User: The target is a DUF433 domain-containing protein from Solibacteraceae, possibly just one domain of it.

Target sequence: MSAEKRARLNEIVSADPQLMHGTPCFRGTRVPVHLLLDDLKSGATINEFLAGCPSVPRSFVEAYLELAQDLVAECVVS

Starting nanobody: DVQLVESGGGLVQPGGSLRLSCAASESIISSNAMAWYRQGPGEQRELVAVIMRAGNTYYADSVKGRFTISRDNAKNMVYLLMSNLRPEDTAVYYCNRLDSDPWGQGTQVTVSS

Folding the sequences together gives this model.
């Protein structure tokens, strides 16, 4: 993973050992990032996820998904 | 403001079972991702289980296969069924909307022989 993409990820996700046992959460929240993907895999929409987790900014969800796409593409091309 | 009341804690022997309950207003339980947290003596508060509005559940690795979170929207209740309890499960258990403050008083679970 490139240093640039790592820096972008750090703007929207945090993993603080002193919080949630280091579970990656959307930055500024105690909401684990994997809950978004679990909801989407079950057929929930982004809007349904956000309604249940109002502390998470929509922009962070969108940035997370875009970055995930970019990282997957980077891995397969390299 | 919203009041969430936890109950059902107690003293139980290792291997035992307990069901915790969380009562809230009708709209809170159905409208939010709901979570159970726990804090043991000298420990950080940790996320134990989540039930999303869509019905998906998440469990901390330490409790997977032993704990089950559920929700009954008609009764305005969230439950945590705990089975095969271990001494390390000893903690005050709190119910809340995921990532919300303030916290209630919690309910004490003590697993000891």
């Amino acid at each position: 993973m490139s240093a640039e993409k790592r820096a972008r990820l750090n703007e929207i996700v945090s993993a603080d050992p002193q919080l949630m046992h280091g579970t990656p959460c959307f930055r500024g929240t105690r909401v684990p990032v994997h809950l978004l993907l679990d909801d989407l895999k079950s057929g929930a929409t982004i809007n349904e996820f956000l309604a249940g987790c109002p502390s998470v900014p929509r922009s962070f969800v969108e940035a997370y998904l875009e970055l995930a796409q970019d990282l997957v593409a980077e891995c397969v091309v390299s | 403001d919203v009041q969430l009341v936890e109950s059902g804690g107690g003293l139980v022997q290792p291997g035992g079972s307990l069901r915790l309950s969380c009562a809230a207003s009708e709209s809170i339980i159905s409208s939010n991702a709901m979570a159970w947290y726990r804090q043991g003596p000298g420990e950080q508060r940790e996320l134990v289980a989540v039930i999303m509005r869509a019905g998906n559940t998440y469990y901390a690795d330490s409790v997977k296969g032993r704990f089950t979170i559920s929700r009954d929207n008609a009764k305005n209740m969230v439950y945590l069924l705990m089975s095969n309890l271990r001494p390390e499960d000893t903690a005050v258990y709190y119910c809340n909307r995921l990532d919300s403050d303030p916290w209630g008083q919690g309910t004490q679970v003590t697993v000891s022989s």

Where is the site?

Advisor: It spans target helix residues, including L35, D38, D39 and F49, and loops carrying M20, R30, V31 and C53 to S55. All structures and binding outcomes here are computed predictions, not measurements.

The nanobody's CDR3 lies against target R30 and V31, CDR2 covers target L35 and D39, and CDR1 meets target G52. Its framework reaches target M20 and H21.

User: With that nanobody as the baseline, what does Y58L in CDR2 do?

Advisor: Predicted binding is about the same, so tyrosine stays. Its ring rests on target H34 and L35, while leucine rests on P32 and L35. The shared hydrophobic contact may be enough here.

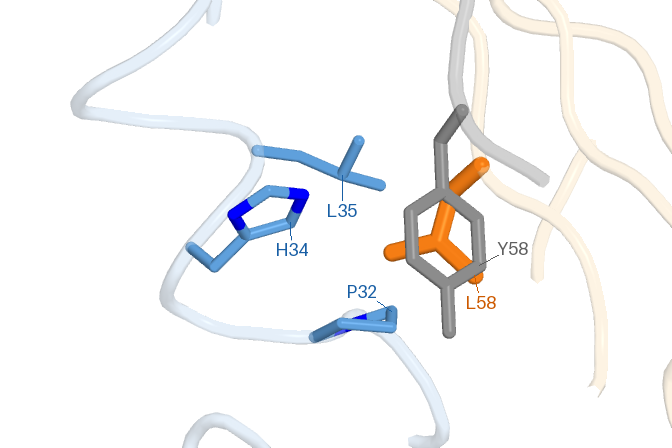
Y58L beside target P32, H34 and L35, with the old side chain gray, the new one orange and target residues blue. The close-ups each come from a single predicted structure, whose polar contacts are dashed; the description keeps to bonds found in a majority of the models.

User: What about L98H in CDR3?

Advisor: It comes out behind in the prediction. Leucine sits against target V31, a natural hydrophobic pairing. The histidine variant cannot be placed reliably, so a polarity mismatch is only an inference.

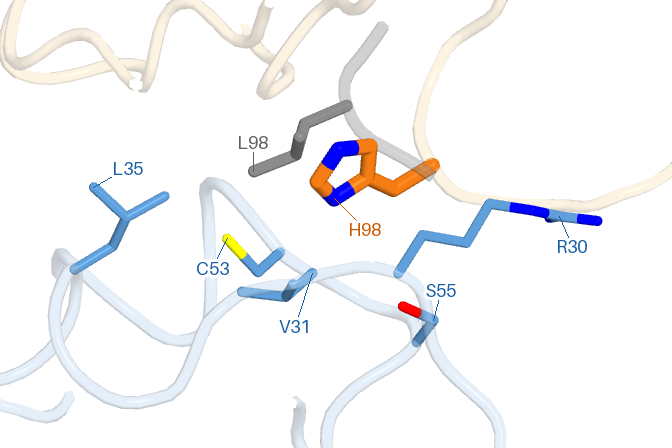
L98H with target R30, V31, L35, C53 and S55.

User: And D99R next door?

Advisor: That is predicted to diminish binding sharply. Aspartate forms a salt bridge with target R30 and hydrogen bonds to its backbone and to target S55. Arginine reverses the charge and might repel R30, though its placement is uncertain.

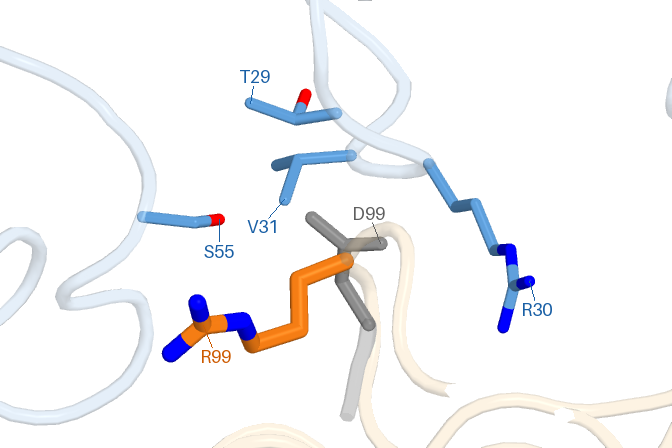
D99R with target T29, R30, V31 and S55.

User: How does D101N in CDR3 fare?

Advisor: It comes out level and is not kept. Neutral asparagine loses the salt bridge to target R30 and finds no lasting contact, suggesting this bridge contributes little.

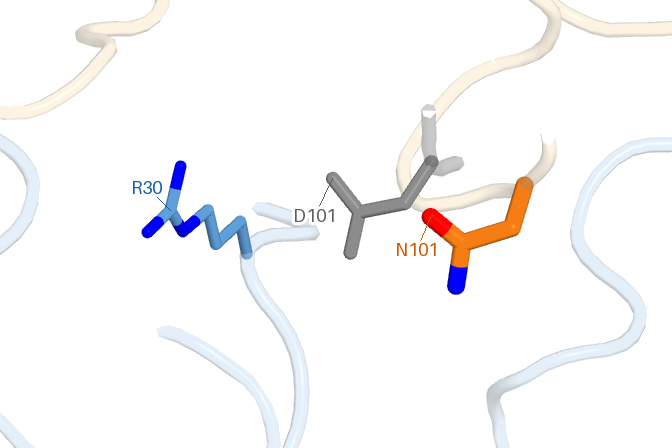
D101N with target R30.

User: What happens with L98Q?

Advisor: The prediction puts it behind. Glutamine touches target C53 instead of V31, and binder R53 loses its hydrogen bond to the target E48 backbone. A polar amide probably replaces leucine's hydrophobic surface poorly.

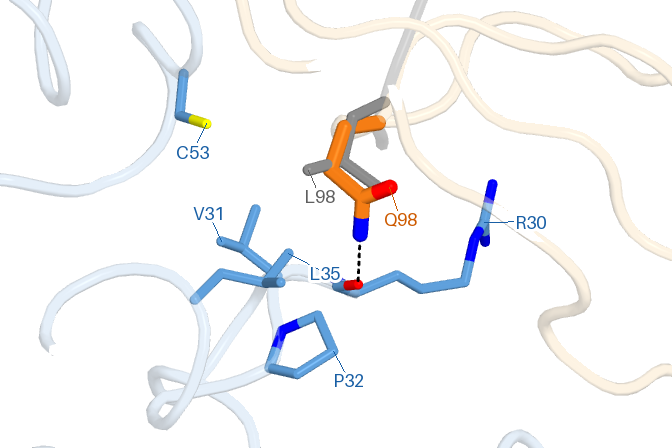
L98Q with target R30, V31, P32, L35 and C53.

User: And A33Q in CDR1?

Advisor: It is predicted to diminish binding. Alanine makes a backbone-to-backbone hydrogen bond with target G52. Glutamine bonds to the target F49 backbone instead, while binder N56 loses its bond to target D39. The longer side chain may displace neighboring contacts.

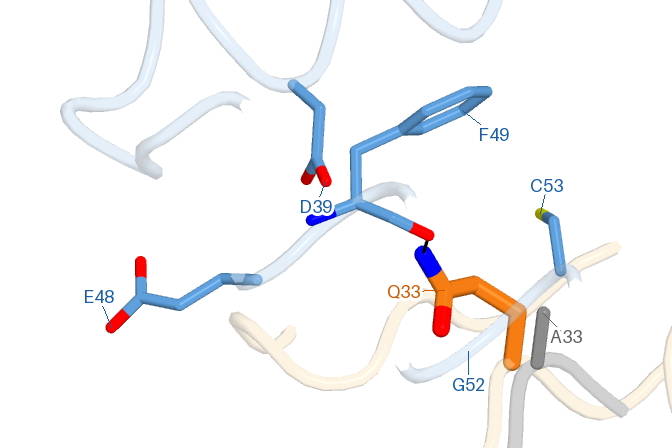
A33Q with target D39, E48, F49, G52 and C53.

User: What about A33P?

Advisor: This also comes out behind. Proline touches target G52 but, lacking an amide hydrogen, cannot donate a backbone hydrogen bond. That link disappears, as does binder N56's bond to target D39, and new framework contacts apparently do not compensate.

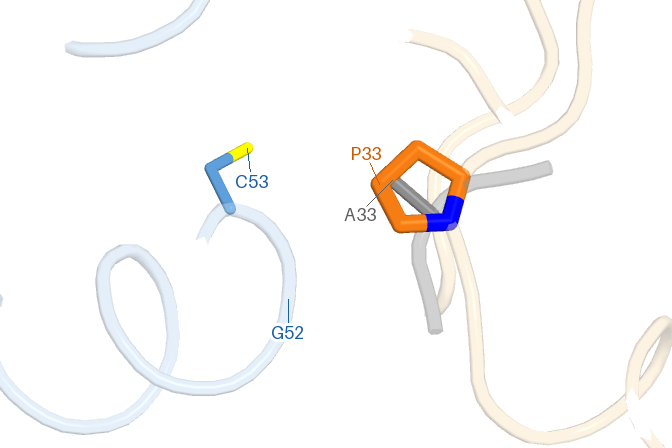
A33P with target G52 and C53.

User: What does N32F in CDR1 do?

Advisor: It is predicted to boost binding and joins the baseline. Asparagine only grazes target G52, whereas phenylalanine lies against G52 and P54. Aromatic rings pair well with proline, which plausibly outweighs binder R53's lost bond to the target E48 backbone.

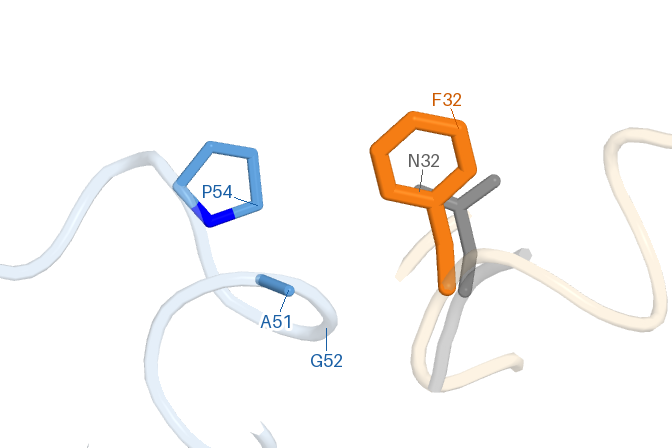
N32F with target A51, G52 and P54.

User: And S100G in CDR3?

Advisor: It comes out ahead in the prediction and is carried forward. Its backbone bond to target R30 persists, while binder Y37 and the backbones of R97 and L98 gain hydrogen bonds to that arginine. Binder D99 gives up contacts with target T29 and R30. Glycine's flexibility may let the loop resettle around the arginine.

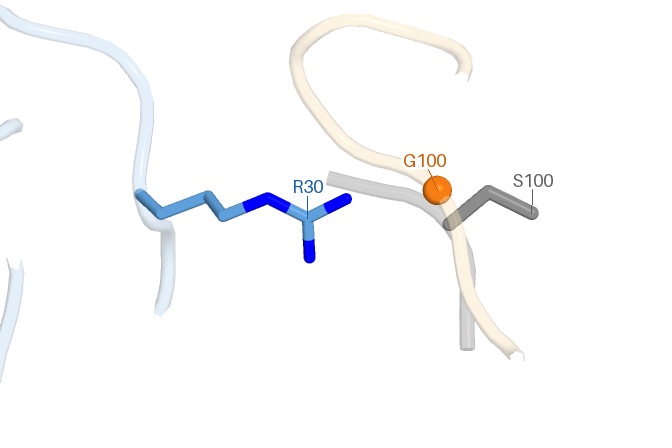
S100G with target R30.

User: What about D99M and D101W together?

Advisor: The pair falls far behind in the prediction. In the baseline, binder D99 hydrogen bonds to target S55, and binder D101 pairs with target R30. Both acids become hydrophobic residues, and no dependable arrangement emerges. This round cannot separate their effects.

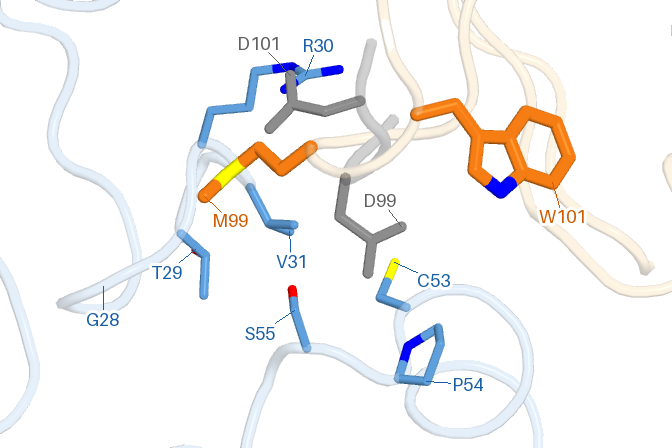
D99M and D101W laid onto the earlier design's pose, near target R30, V31 and S55.

User: How does L98Q fare on this baseline?

Advisor: Predicted binding diminishes. Leucine now touches both V31 and L35 of the target. Glutamine keeps L35 and adds a bond to the target R30 backbone, but loses V31, suggesting that the hydrophobic fit matters more.

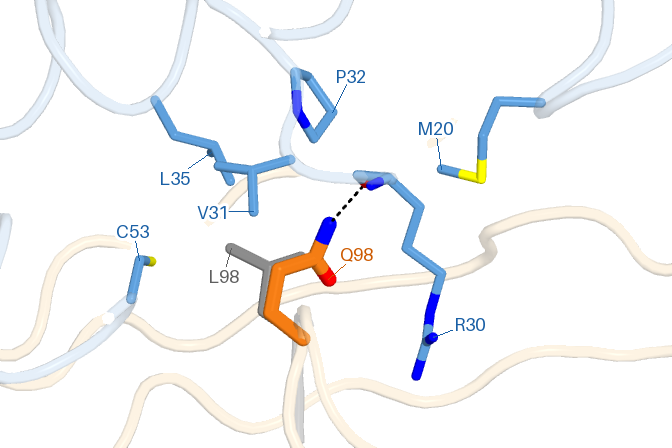
L98Q with target R30, V31 and L35.

User: And D99H?

Advisor: It comes out far behind. Aspartate hydrogen bonds to both the side chain and backbone of target S55; histidine merely leans on P54 and S55. Binder Y37 also loses its bond to target R30. A compact hydrogen bond acceptor seems to suit this spot.

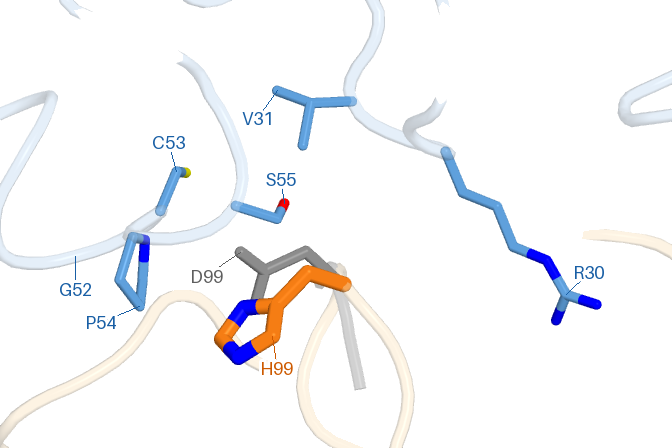
D99H with target R30, V31, P54 and S55.

User: What does G100L do?

Advisor: It is predicted to diminish binding. Leucine keeps the backbone bond to target R30 and adds contact with target P54, but binder Q44 loses its bond to target H21. Reduced loop freedom may cost more than the added contact provides.

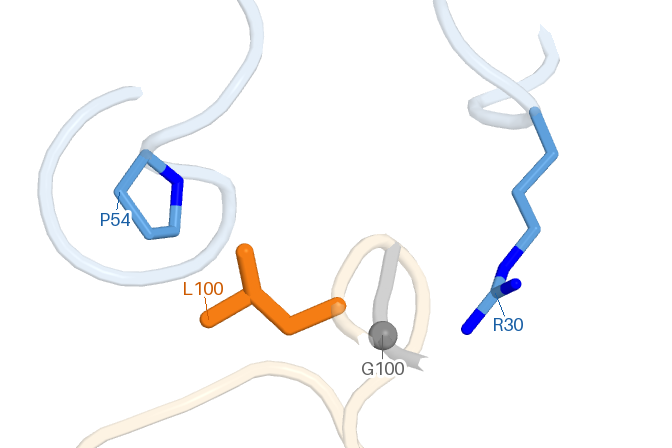
G100L with target R30 and P54.

User: What about L98H on this baseline?

Advisor: The prediction places it far behind. Histidine touches target V31 and P32 but leaves L35, and framework contacts with target P17, M20 and H21 are lost. The rigid, polar ring may shift how the nanobody sits.

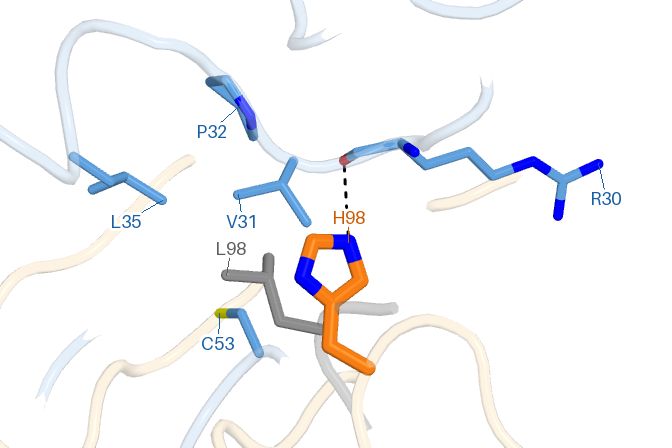
L98H with target R30, V31, P32, L35 and C53.

User: And F32H with D101Q?

Advisor: Together they come out behind. Histidine still meets target P54, while glutamine reduces the salt bridge with target R30 to a glancing touch. Some framework contacts go too. The earlier tolerance of D101N hints that losing phenylalanine matters, but neither change is isolated.

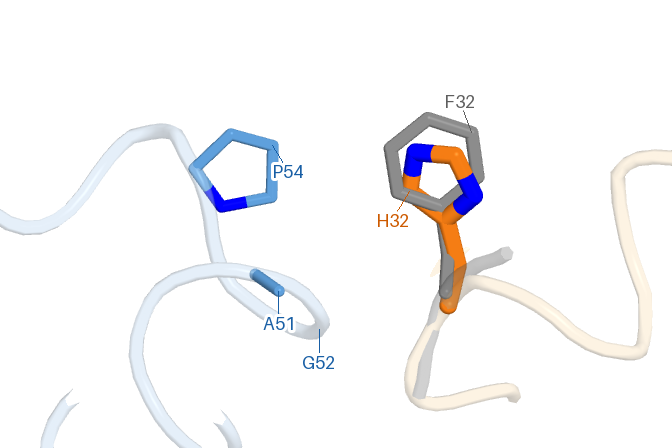
F32H with target A51, G52 and P54.

User: What happens with S31K in CDR1 and N56Y in CDR2?

Advisor: They are predicted to boost binding greatly, and both enter the baseline. Lysine, like serine, only brushes target A51 and G52. Tyrosine trades asparagine's hydrogen bond with target D39 for one with D38, and lies against D38 and S42. Binder M52 and A54 gain contact with target L35 and A44 respectively, while binder Y58 releases target D38 and D39. Tyrosine's reach and broad ring offer a plausible explanation, but the credit belongs to the pair.

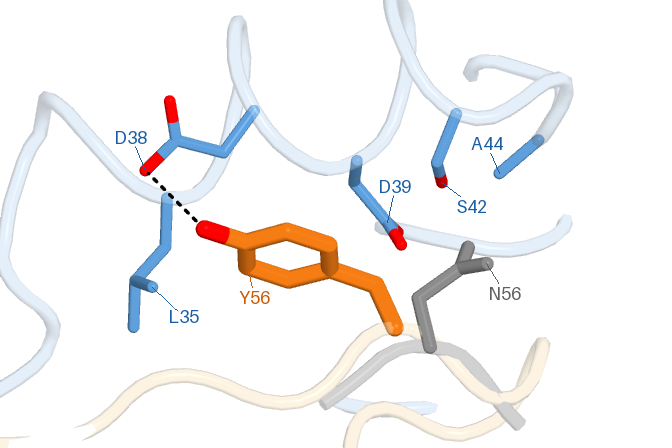
N56Y with target L35, D38, D39, S42 and A44.

User: How about A54S in CDR2?

Advisor: The prediction is essentially unchanged, so alanine stays. Serine exchanges contact with target A44 for a hydrogen bond to target D39, apparently an even trade.

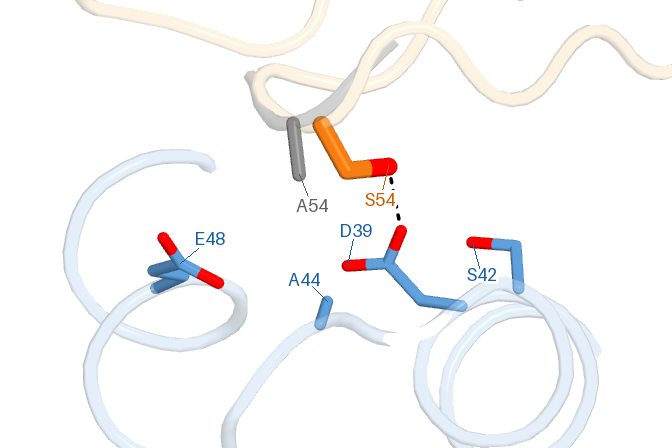
A54S with target D39, S42, A44 and E48.

User: And M52W in CDR2?

Advisor: Predicted binding diminishes steeply. Flexible methionine fits against target L35, D39 and F49. Tryptophan may be too bulky there, although the variant has no trustworthy placement to confirm it.

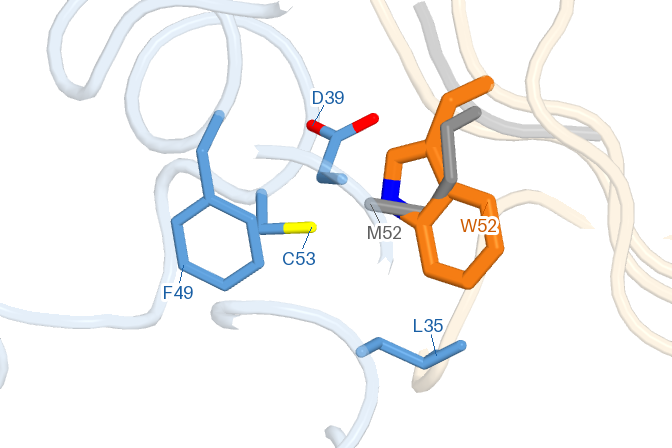
M52W laid onto the earlier design's pose, with target L35, D39, F49 and C53.

User: What does L98N do?

Advisor: It comes out behind the baseline. Asparagine only skims target R30, V31 and L35, where leucine makes firm contacts, and binder D99 loses its hold on V31. The polar side chain probably suits this hydrophobic patch poorly.

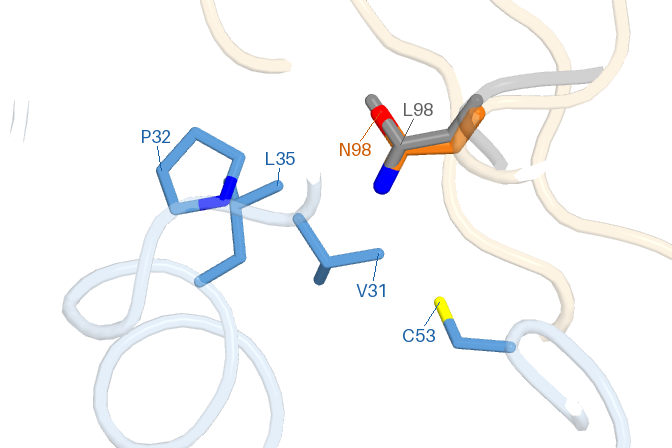
L98N with target V31, P32, L35 and C53.

User: Which design is best overall?

Advisor: The one carrying S31K, N32F, N56Y and S100G comes out far ahead of the start, with a confidently predicted interface.

Its sequence: DVQLVESGGGLVQPGGSLRLSCAASESIISKFAMAWYRQGPGEQRELVAVIMRAGYTYYADSVKGRFTISRDNAKNMVYLLMSNLRPEDTAVYYCNRLDGDPWGQGTQVTVSS

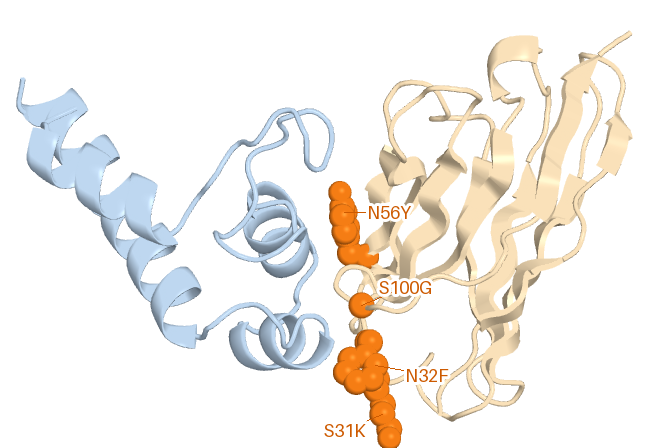
The whole final complex, with the target pale blue, the binder pale orange and side chains that differ from the start as orange spheres.

User: What does this target want from a binder?

Advisor: In CDR3, the predictions favor hydrophobic leucine at 98 against target V31 and L35, aspartate at 99 to bond with target S55, and glycine at 100, with the loop's backbone and binder Y37 holding target R30. In CDR1, they favor phenylalanine at 32 on target P54 and small alanine at 33, its backbone bonded to target G52. In CDR2, they favor flexible methionine at 52 against target L35 and F49, and tyrosine at 56 beside target D38, though that is assessed only alongside S31K.

Binder positions 54, 58 and 101 each tolerate a modest substitution. The predictions disfavor polar residues at 98, larger replacements for D99, glutamine or proline at 33, tryptophan at 52 and leucine at 100.